# Side-chain swaps in a nanobody against a HIT domain-containing protein

The starting design was a 119-residue nanobody (VHH), modelled against a HIT domain-containing protein with its second binding loop, CDR2, at the centre of the interface. All structures and changes in binding described here were computed, and none was measured.

Target sequence, which may be one domain of the protein: MECIFCNIIKGKQESFKVWENRDFILLLVPQPINPGHVILITKKHVDYVFDLKDPLYNEMFRMAKKVSLILKRITKAKRIGLAIEGFGVRHVHIHLVPVNKGNELNPLRAKKILEDKLQKMQTKFFQEFQRLK

Starting nanobody: EVQLVESGGGVVQPGGSLRLSCAASGFNVIEYNMSWVRQAPGKGPEWVSLINYILGIKMYADSVKGRFTISRDNSKNTLYLQMNSLRPEDTALYYCAKDDDGDGRYERSSQGTLVTVSS

Backbone model:
């Protein structure tokens, strides 16, 4: 079975992309834990996050920090939660989730949102993340 | 605790349609990768379709792409496979599977539902 994230990176699978650079892609999640939930994905296919080597490993967390600063501002969330699990797709990704109170960073709270709302959010996030390098 | 019960199989002529259902209990189908797998007589299991829970992306084997559609209904905790333009080579036992480990192994934990496509 082909890797879903690799297919998105190759342009073979549509997604709600909001930003990318040489090493990373940032996608909106259609079934978010909270509105504004994004995933930061390494373009290099590695299954397990702790098998990543430097400099890519360190750059991923530096980028997650940069993404979180923008995400917190545009969602007005009190915090951005970060989680790495890796079982949904066997390709390194970091969940970045706007949160406002304890226990919100919980996959069981994920709910699908309407596609038109997701597309509007994608357009806004694409514009806002343009300054990210 | 975890149960998957398939239904909707039957005998249909080439070009016909069937809708398979997979009723789940013990977990919510929207929270996991869910797959349809089929096994033709005398052959090993063949992956047919998957719906990914992270992005909601639907994937299909090349042999069924454009003819089959996977979907789910959270209120009924049920996974579906809409099968259109059926061919004799689609004849198989169809079953659903939860893939929460991400290792790609499709062990059958249910009886499945038989689809026979013949004139």
């Amino acid at each position: 079975m082909e890797c879903i994230f690799c297919n998105i990176i190759k342009g073979k699978q549509e997604s709600f992309k909001v930003w990318e650079n040489r090493d990373f892609i940032l996608l909106l999640v259609p079934q978010p834990i909270n509105p504004g939930h994004v995933i930061l994905i390494t373009k290099k296919h590695v299954d397990y996050v702790f098998d990543l080597k430097d400099p890519l490993y360190n750059e991923m967390f530096r980028m997650a920090k940069k993404v979180s600063l923008i995400l917190k501002r545009i969602t007005k969330a009190k915090r951005i939660g970060l989680a790495i699990e890796g079982f949904g797709v066997r390709h390194v990704h970091i969940h970045l989730v706007p949160v406002n109170k304890g226990n919100e960073l919980n996959p069981l709270r994920a709910k699908k949102i309407l596609e038109d709302k997701l597309q509007k959010m994608q357009t806004k996030f694409f514009q806002e993340f343009q300054r990210l390098k | 605790e975890v149960q998957l019960v398939e239904s909707g199989g039957g005998v249909v002529q080439p070009g016909g349609s069937l809708r398979l259902s997979c009723a789940a209990s013990g977990f919510n189908v929207i929270e996991y990768n869910m797959s349809w797998v089929r096994q033709a007589p005398g052959k090993g299991p063949e992956w047919v379709s998957l719906i990914n829970y992270i992005l909601g992306i639907k994937m299909y084997a090349d042999s069924v792409k454009g003819r089959f559609t996977i979907s789910r209904d959270n209120s009924k905790n049920t996974l579906y496979l809409q099968m259109n333009s059926l061919r004799p080579e689609d004849t198989a036992l169809y079953y659903c599977a939860k893939d929460d480990d991400g290792d790609g192994r499709y062990e059958r934990s249910s009886q499945g539902t038989l689809v026979t496509v013949s004139s």

Residues are numbered sequentially along each chain, without an antibody numbering scheme. The nanobody's W47, L50, L55, I57 and M59 covered a largely hydrophobic patch that included the target's M1 and its helical residues I4, F5 and I8. Beside this patch, the binder's N33 and N52 hydrogen-bonded to the backbone of G88 in a target loop, which Y53 and I54 of the binder also touched. Elsewhere, binder I30 and R72 met target Q31, and binder E31 lay against target L108.

Each trial was compared with the reference, meaning the best design up to that point, beginning with this one.

## Trial 1: L55Y

The swap L55Y put a tyrosine in place of the binder leucine that rested on the target's F5 and I39. The variant came out behind in the prediction. It could not be placed reliably on the target, so its contacts are unknown. A rigid ring with a polar tip may have been too bulky for this hydrophobic site.

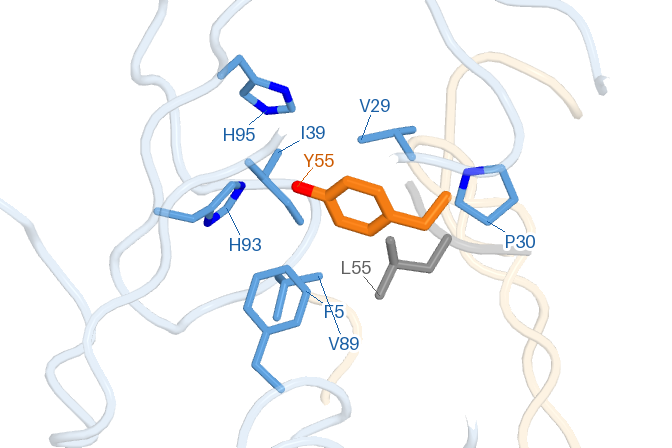
L55Y, with the old side chain in gray, the new one in orange and target residues including F5, P30 and I39 in blue. Only one of the repeated predictions is pictured each time, with dashes for its possible hydrogen bonds; only those that persist from model to model count as bonds in the text.

## Trial 2: N33E

Binder N33, which hydrogen-bonded to the backbone of target G88, became glutamate. In the prediction, N33E came out behind the reference, and no dependable binding arrangement emerged. Glutamate is longer than asparagine, carries a charge and lacks the amide's hydrogen-bond donor, any of which could make it a poor partner for this backbone.

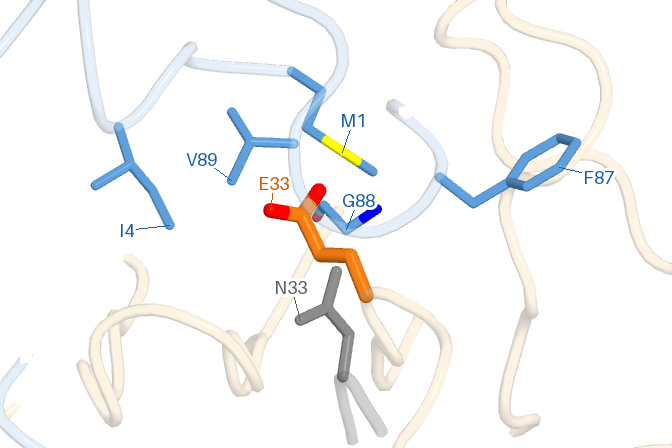
N33E shown with the target's F87, G88 and V89.

## Trial 3: E31L/M59L

Leucines replaced two binder residues: E31, which touched target L108, and M59, which touched target I4. The pair came out far ahead in the prediction and became the reference.

L31 now lay against the target's P107 as well as L108, while L59 reached M1 as well as I4. Binder I30 picked up target A110, and binder I54 traded target H93 for V89. Both leucines plausibly suited their nonpolar surroundings, but neither was tried alone, so the gain belongs to the pair.

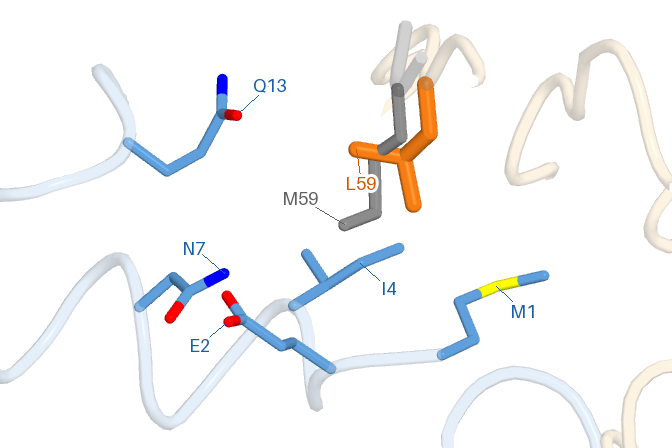
M59L, one of the two swaps, with the target's M1, I4 and N7.

## Trial 4: L55Y/I57R

This trial combined tyrosine at binder position 55, where leucine met target F5 and I39, with arginine at 57, where isoleucine met target I4 and Q13. It came out far behind in the prediction, with no trustworthy placement. L55Y had already lost on the starting design, and a long, charged side chain near the hydrophobic patch may have added to the harm.

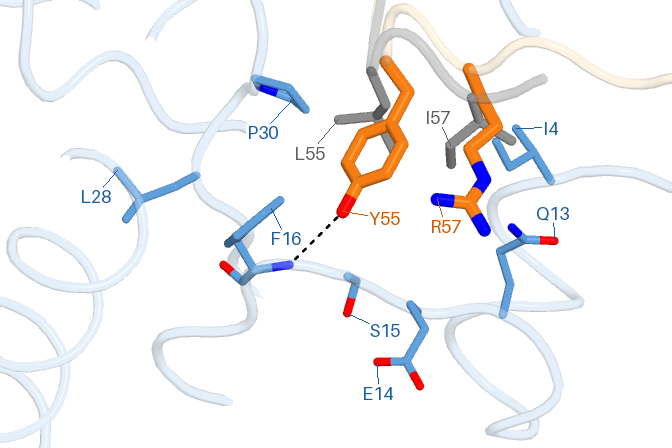
L55Y/I57R with target residues including I4, Q13, L28 and P30.

## Trial 5: D100S/D101P

Two aspartates in the binder's CDR3 became serine and proline. Both had only grazed target F87, and D101 also brushed target R90. The double swap came out behind in the prediction.

P101 settled against the target's G88 and R90 and made a backbone hydrogen bond to R90. However, binder N52 lost its hydrogen bond to G88, and binder I54 moved from target G88 and V89 to H93. The contacts gained in CDR3 apparently did not repay those lost in CDR2.

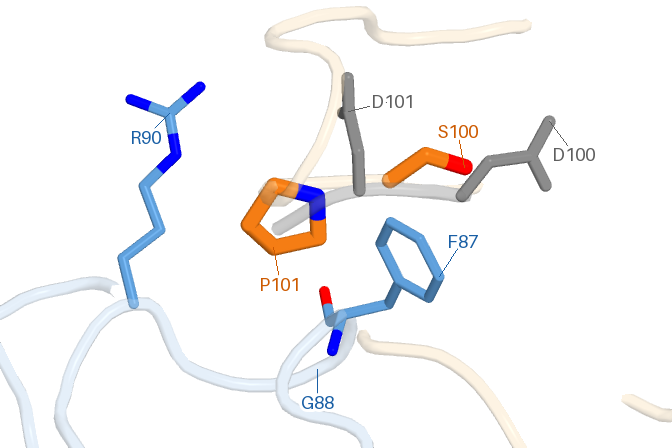
D100S/D101P beside the target's F87, G88 and R90.

## Trial 6: L55I/L59V

Beta-branched residues replaced two binder leucines, L55 on target F5 and I39, and L59 on target M1 and I4. The prediction put this variant behind the reference. I55 kept F5 but exchanged I39 for I4, while the shorter V59 no longer reached M1. Both sites stayed hydrophobic, which points to shape and reach as the likely problem.

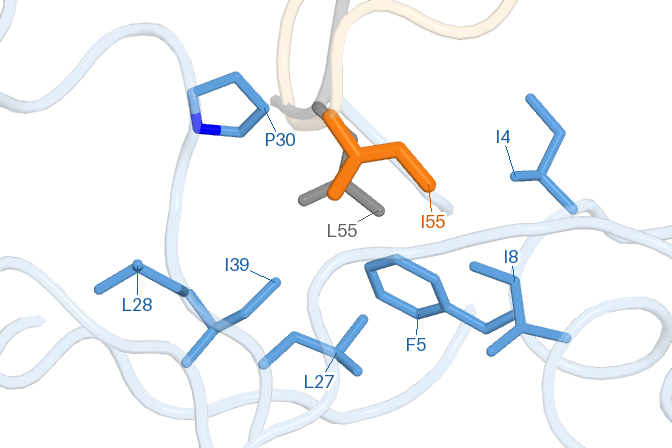
The L55I swap among the target's I4, F5, L27 and I39.

## Trial 7: Y53S

Y53S removed the binder's aromatic ring that lay against target G88. The variant came out about level in the prediction, and the reference kept its tyrosine. Serine only skimmed the target's Q31 and G88, while binder I54 gained a contact with target H93. The ring seems to have contributed little despite sitting in the interface.

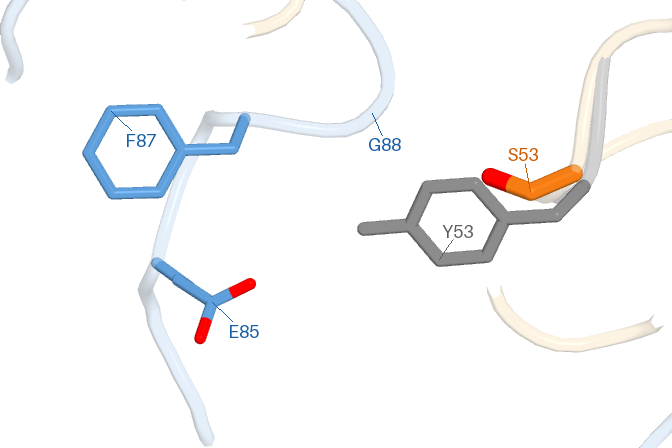
Y53S with the target's E85, F87 and G88.

## Trial 8: G102Y

In CDR3, binder G102 made only glancing contact with target F87, and G102Y gave it a large side chain. Neither design pulled ahead in the prediction, so the glycine stayed. Y102 reached the target's M1 and I4 and hydrogen-bonded to the backbone of E2. These added contacts do not explain the unchanged result.

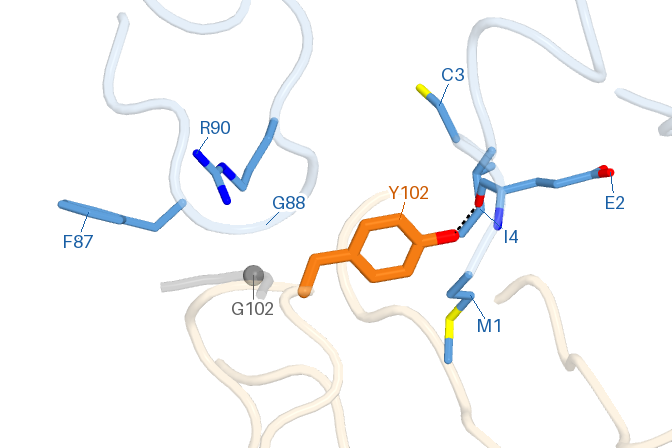
G102Y with target residues including M1, E2, I4 and F87.

## Trial 9: N52G

Binder N52 both touched target I4 and hydrogen-bonded to the backbone of target G88. N52G, which removed its side chain, came out far behind in the prediction and left the nanobody's position uncertain. The asparagine probably tied the hydrophobic patch to the neighbouring target loop, and glycine may also have loosened CDR2.

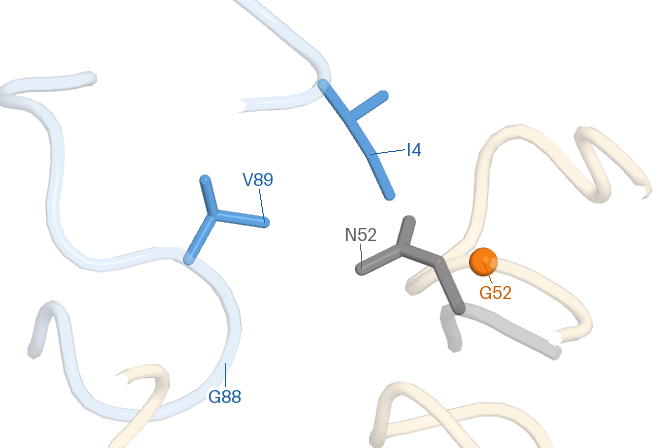
N52G beside the target's I4, G88 and V89.

## Trial 10: D103S

Serine replaced binder D103, which lay just within reach of target R90. D103S came out ahead in the prediction and was carried forward with E31L/M59L.

S103 itself still only brushed R90, but the neighbouring binder G102 gained a backbone-to-backbone hydrogen bond with target F87. Binder I30 lost its contact with target A110. The benefit was probably indirect, with the smaller, neutral residue letting CDR3 lie better against the target loop.

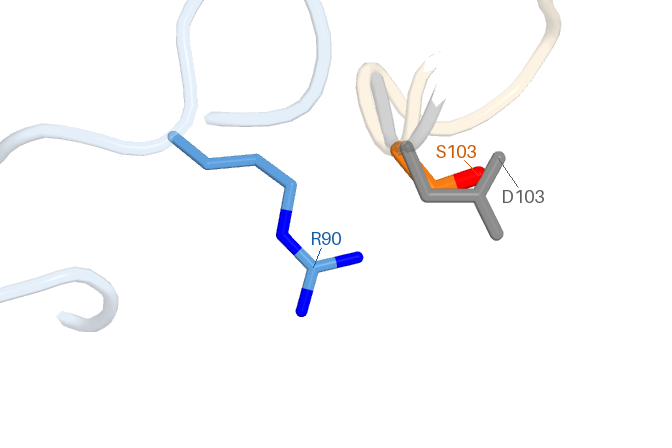
D103S and the target's R90.

## Trial 11: N33R/I57Q

Arginine replaced binder N33, a hydrogen-bond partner of target G88, and glutamine replaced binder I57, which rested on target I4 and Q13. Together they came out far behind in the prediction, and no convincing complex formed. Their effects cannot be separated. Still, variants with either charge at position 33 had now lost, consistent with a preference for a short, neutral amide.

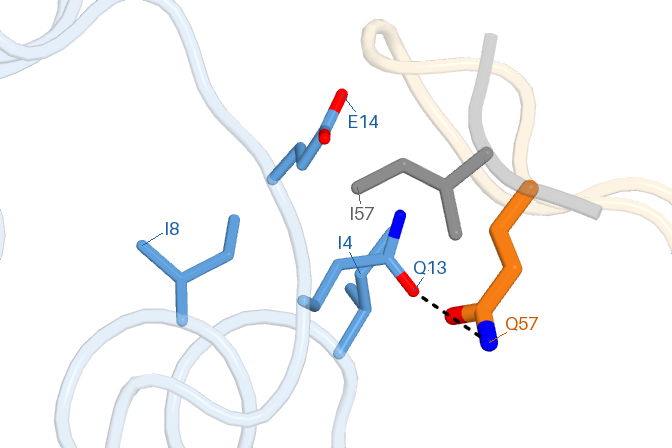
The I57Q swap with the target's I4, I8, Q13 and E14.

## Trial 12: L50S

L50S put a small polar residue where the binder's leucine leaned on target M1. This variant came out behind in the prediction. Serine scarcely reached M1, suggesting that the leucine had provided useful nonpolar cover for the methionine.

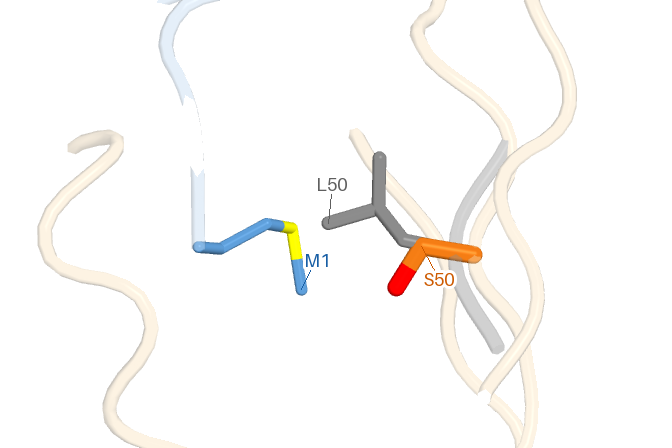
L50S next to the target's M1.

## Trial 13: G56L

Binder G56, in CDR2, had no lasting contact with the target and was changed to leucine. The swap came out ahead in the prediction and joined the reference.

L56 lay against the target's P30, Q31 and K112, and the backbone of binder I30 gained a hydrogen bond to target Q31. The leucine probably filled unused space, where a proline ring and the carbon stretches of glutamine and lysine offered nonpolar surface.

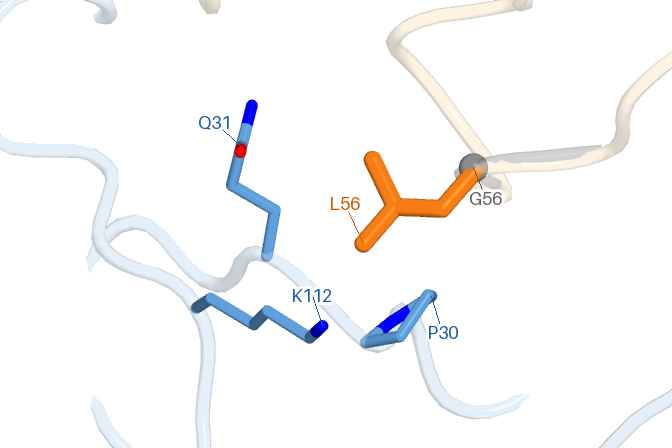
G56L with the target's P30, Q31 and K112.

## Trial 14: I57N

The binder's I57, in contact with target I4 and Q13, became asparagine, which is similar in size but polar. In the prediction, I57N came out far behind. N57 still touched I4 and even hydrogen-bonded to Q13. That bond likely could not offset the loss of hydrophobic surface and the cost of stripping water from an amide. The large losses of the pairs containing I57R and I57Q fit the same reading.

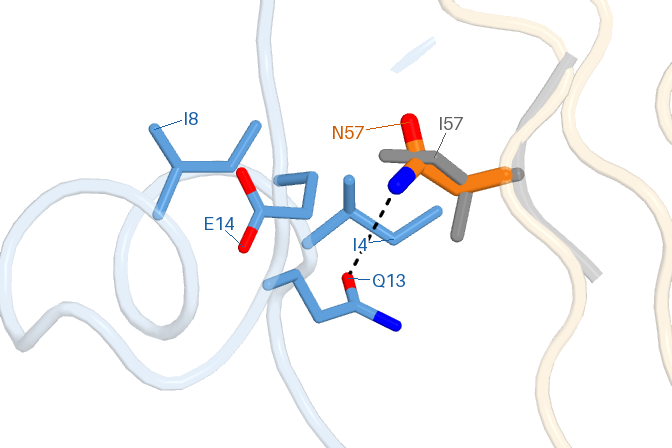
I57N among the target's I4, I8, Q13 and E14.

## Trial 15: L55I

L55I was now tried alone, on a reference in which the binder's L55 touched target F5 and L27. It came out behind in the prediction. Isoleucine kept F5 and met the target's I4 and P30, but lost L27. As in trial 6, it gave up a contact with a target strand, suggesting that leucine, which branches farther from the backbone, reached better into this site.

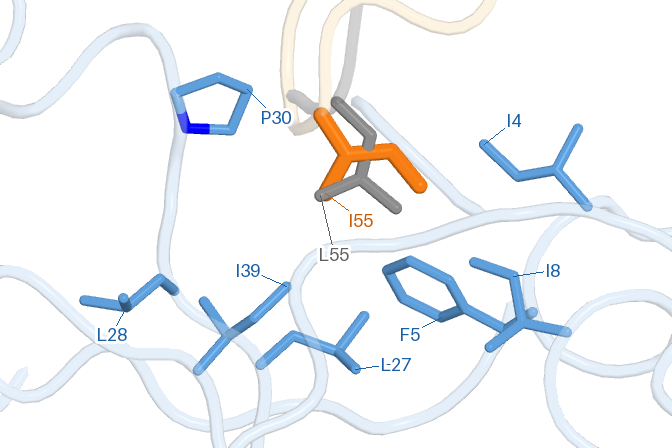
L55I with target residues including I4, F5, L27 and P30.

## Trial 16: D100L

Leucine took the place of binder D100, which had only marginal contact with target F87. The prediction placed D100L behind the reference. L100 found no consistent partner on the target, so the contacts say little about why. Aspartate may have helped shape CDR3, which would also fit the result of D100S/D101P.

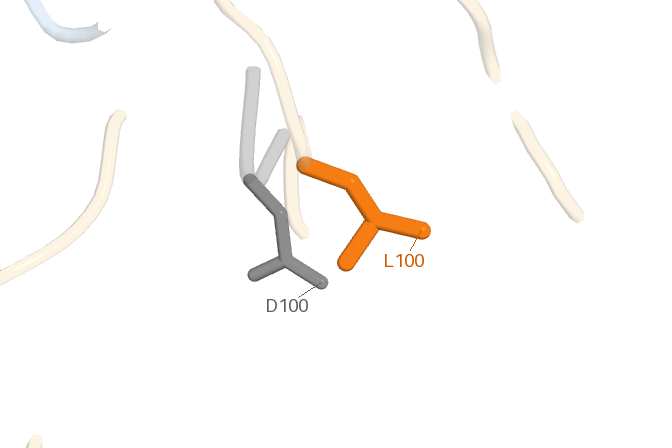
D100L, with no target residue near enough to be drawn.

## Trial 17: L59Y

Binder L59, lying on target M1 and I4, was enlarged to tyrosine. L59Y came out behind in the prediction. Tyrosine touched the same residues, so a change of partners does not account for the loss. Its flat ring may have fitted them less well than leucine did.

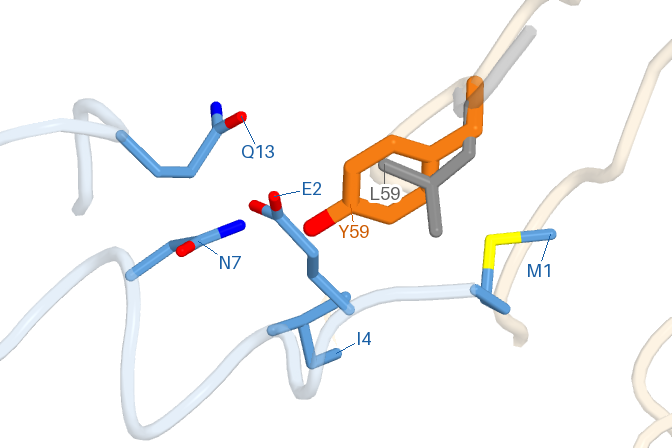
L59Y beside the target's M1, I4 and N7.

## The final design

The best design of the series was the reference from trial 13, carrying E31L/G56L/M59L/D103S. It came out far ahead of the starting design in the prediction, and its interface was modelled with confidence.

Final nanobody: EVQLVESGGGVVQPGGSLRLSCAASGFNVILYNMSWVRQAPGKGPEWVSLINYILLIKLYADSVKGRFTISRDNSKNTLYLQMNSLRPEDTALYYCAKDDDGSGRYERSSQGTLVTVSS

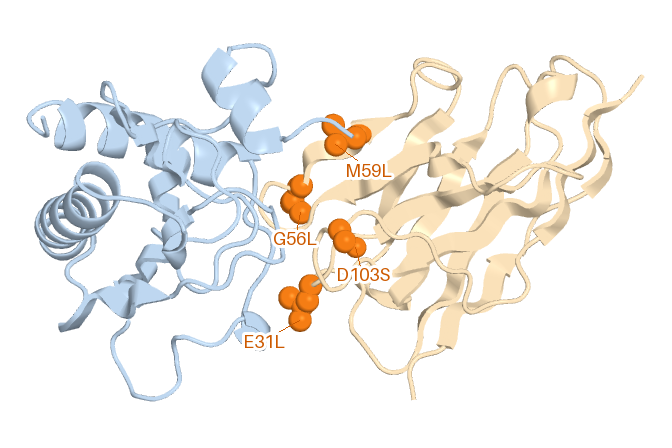
The whole final complex, with the target in pale blue, the binder in pale orange and the side chains that differ from the start as orange spheres.

## What this target wants from a binder

The predictions favor aliphatic side chains over the target's M1, I4 and F5: leucine at binder positions 50, 55 and 59, and isoleucine at 57. They also favor leucine at 56, against target P30, Q31 and K112. Leucine at binder position 31 appears to suit target L108, although it was only introduced together with M59L.

Along the target loop from F87 to R90, the predictions favor hydrogen bonds involving the backbone. In the final model, binder N33 and N52 bonded to G88, and binder G102 bonded to F87, a contact that appeared with serine at 103. Binder D101 rested on F87 and held R90 through a backbone hydrogen bond and a salt bridge. The ring at binder position 53 seemed dispensable.

The changes to avoid, by these predictions, are polar residues at binder positions 50 and 57, tyrosine at 55 or 59, isoleucine at 55, a charge at 33, and loss of N52 or D100. An added contact did not reliably improve predicted binding, and the favored swaps all left the hydrophobic cover and the hydrogen bonds to target G88 in place.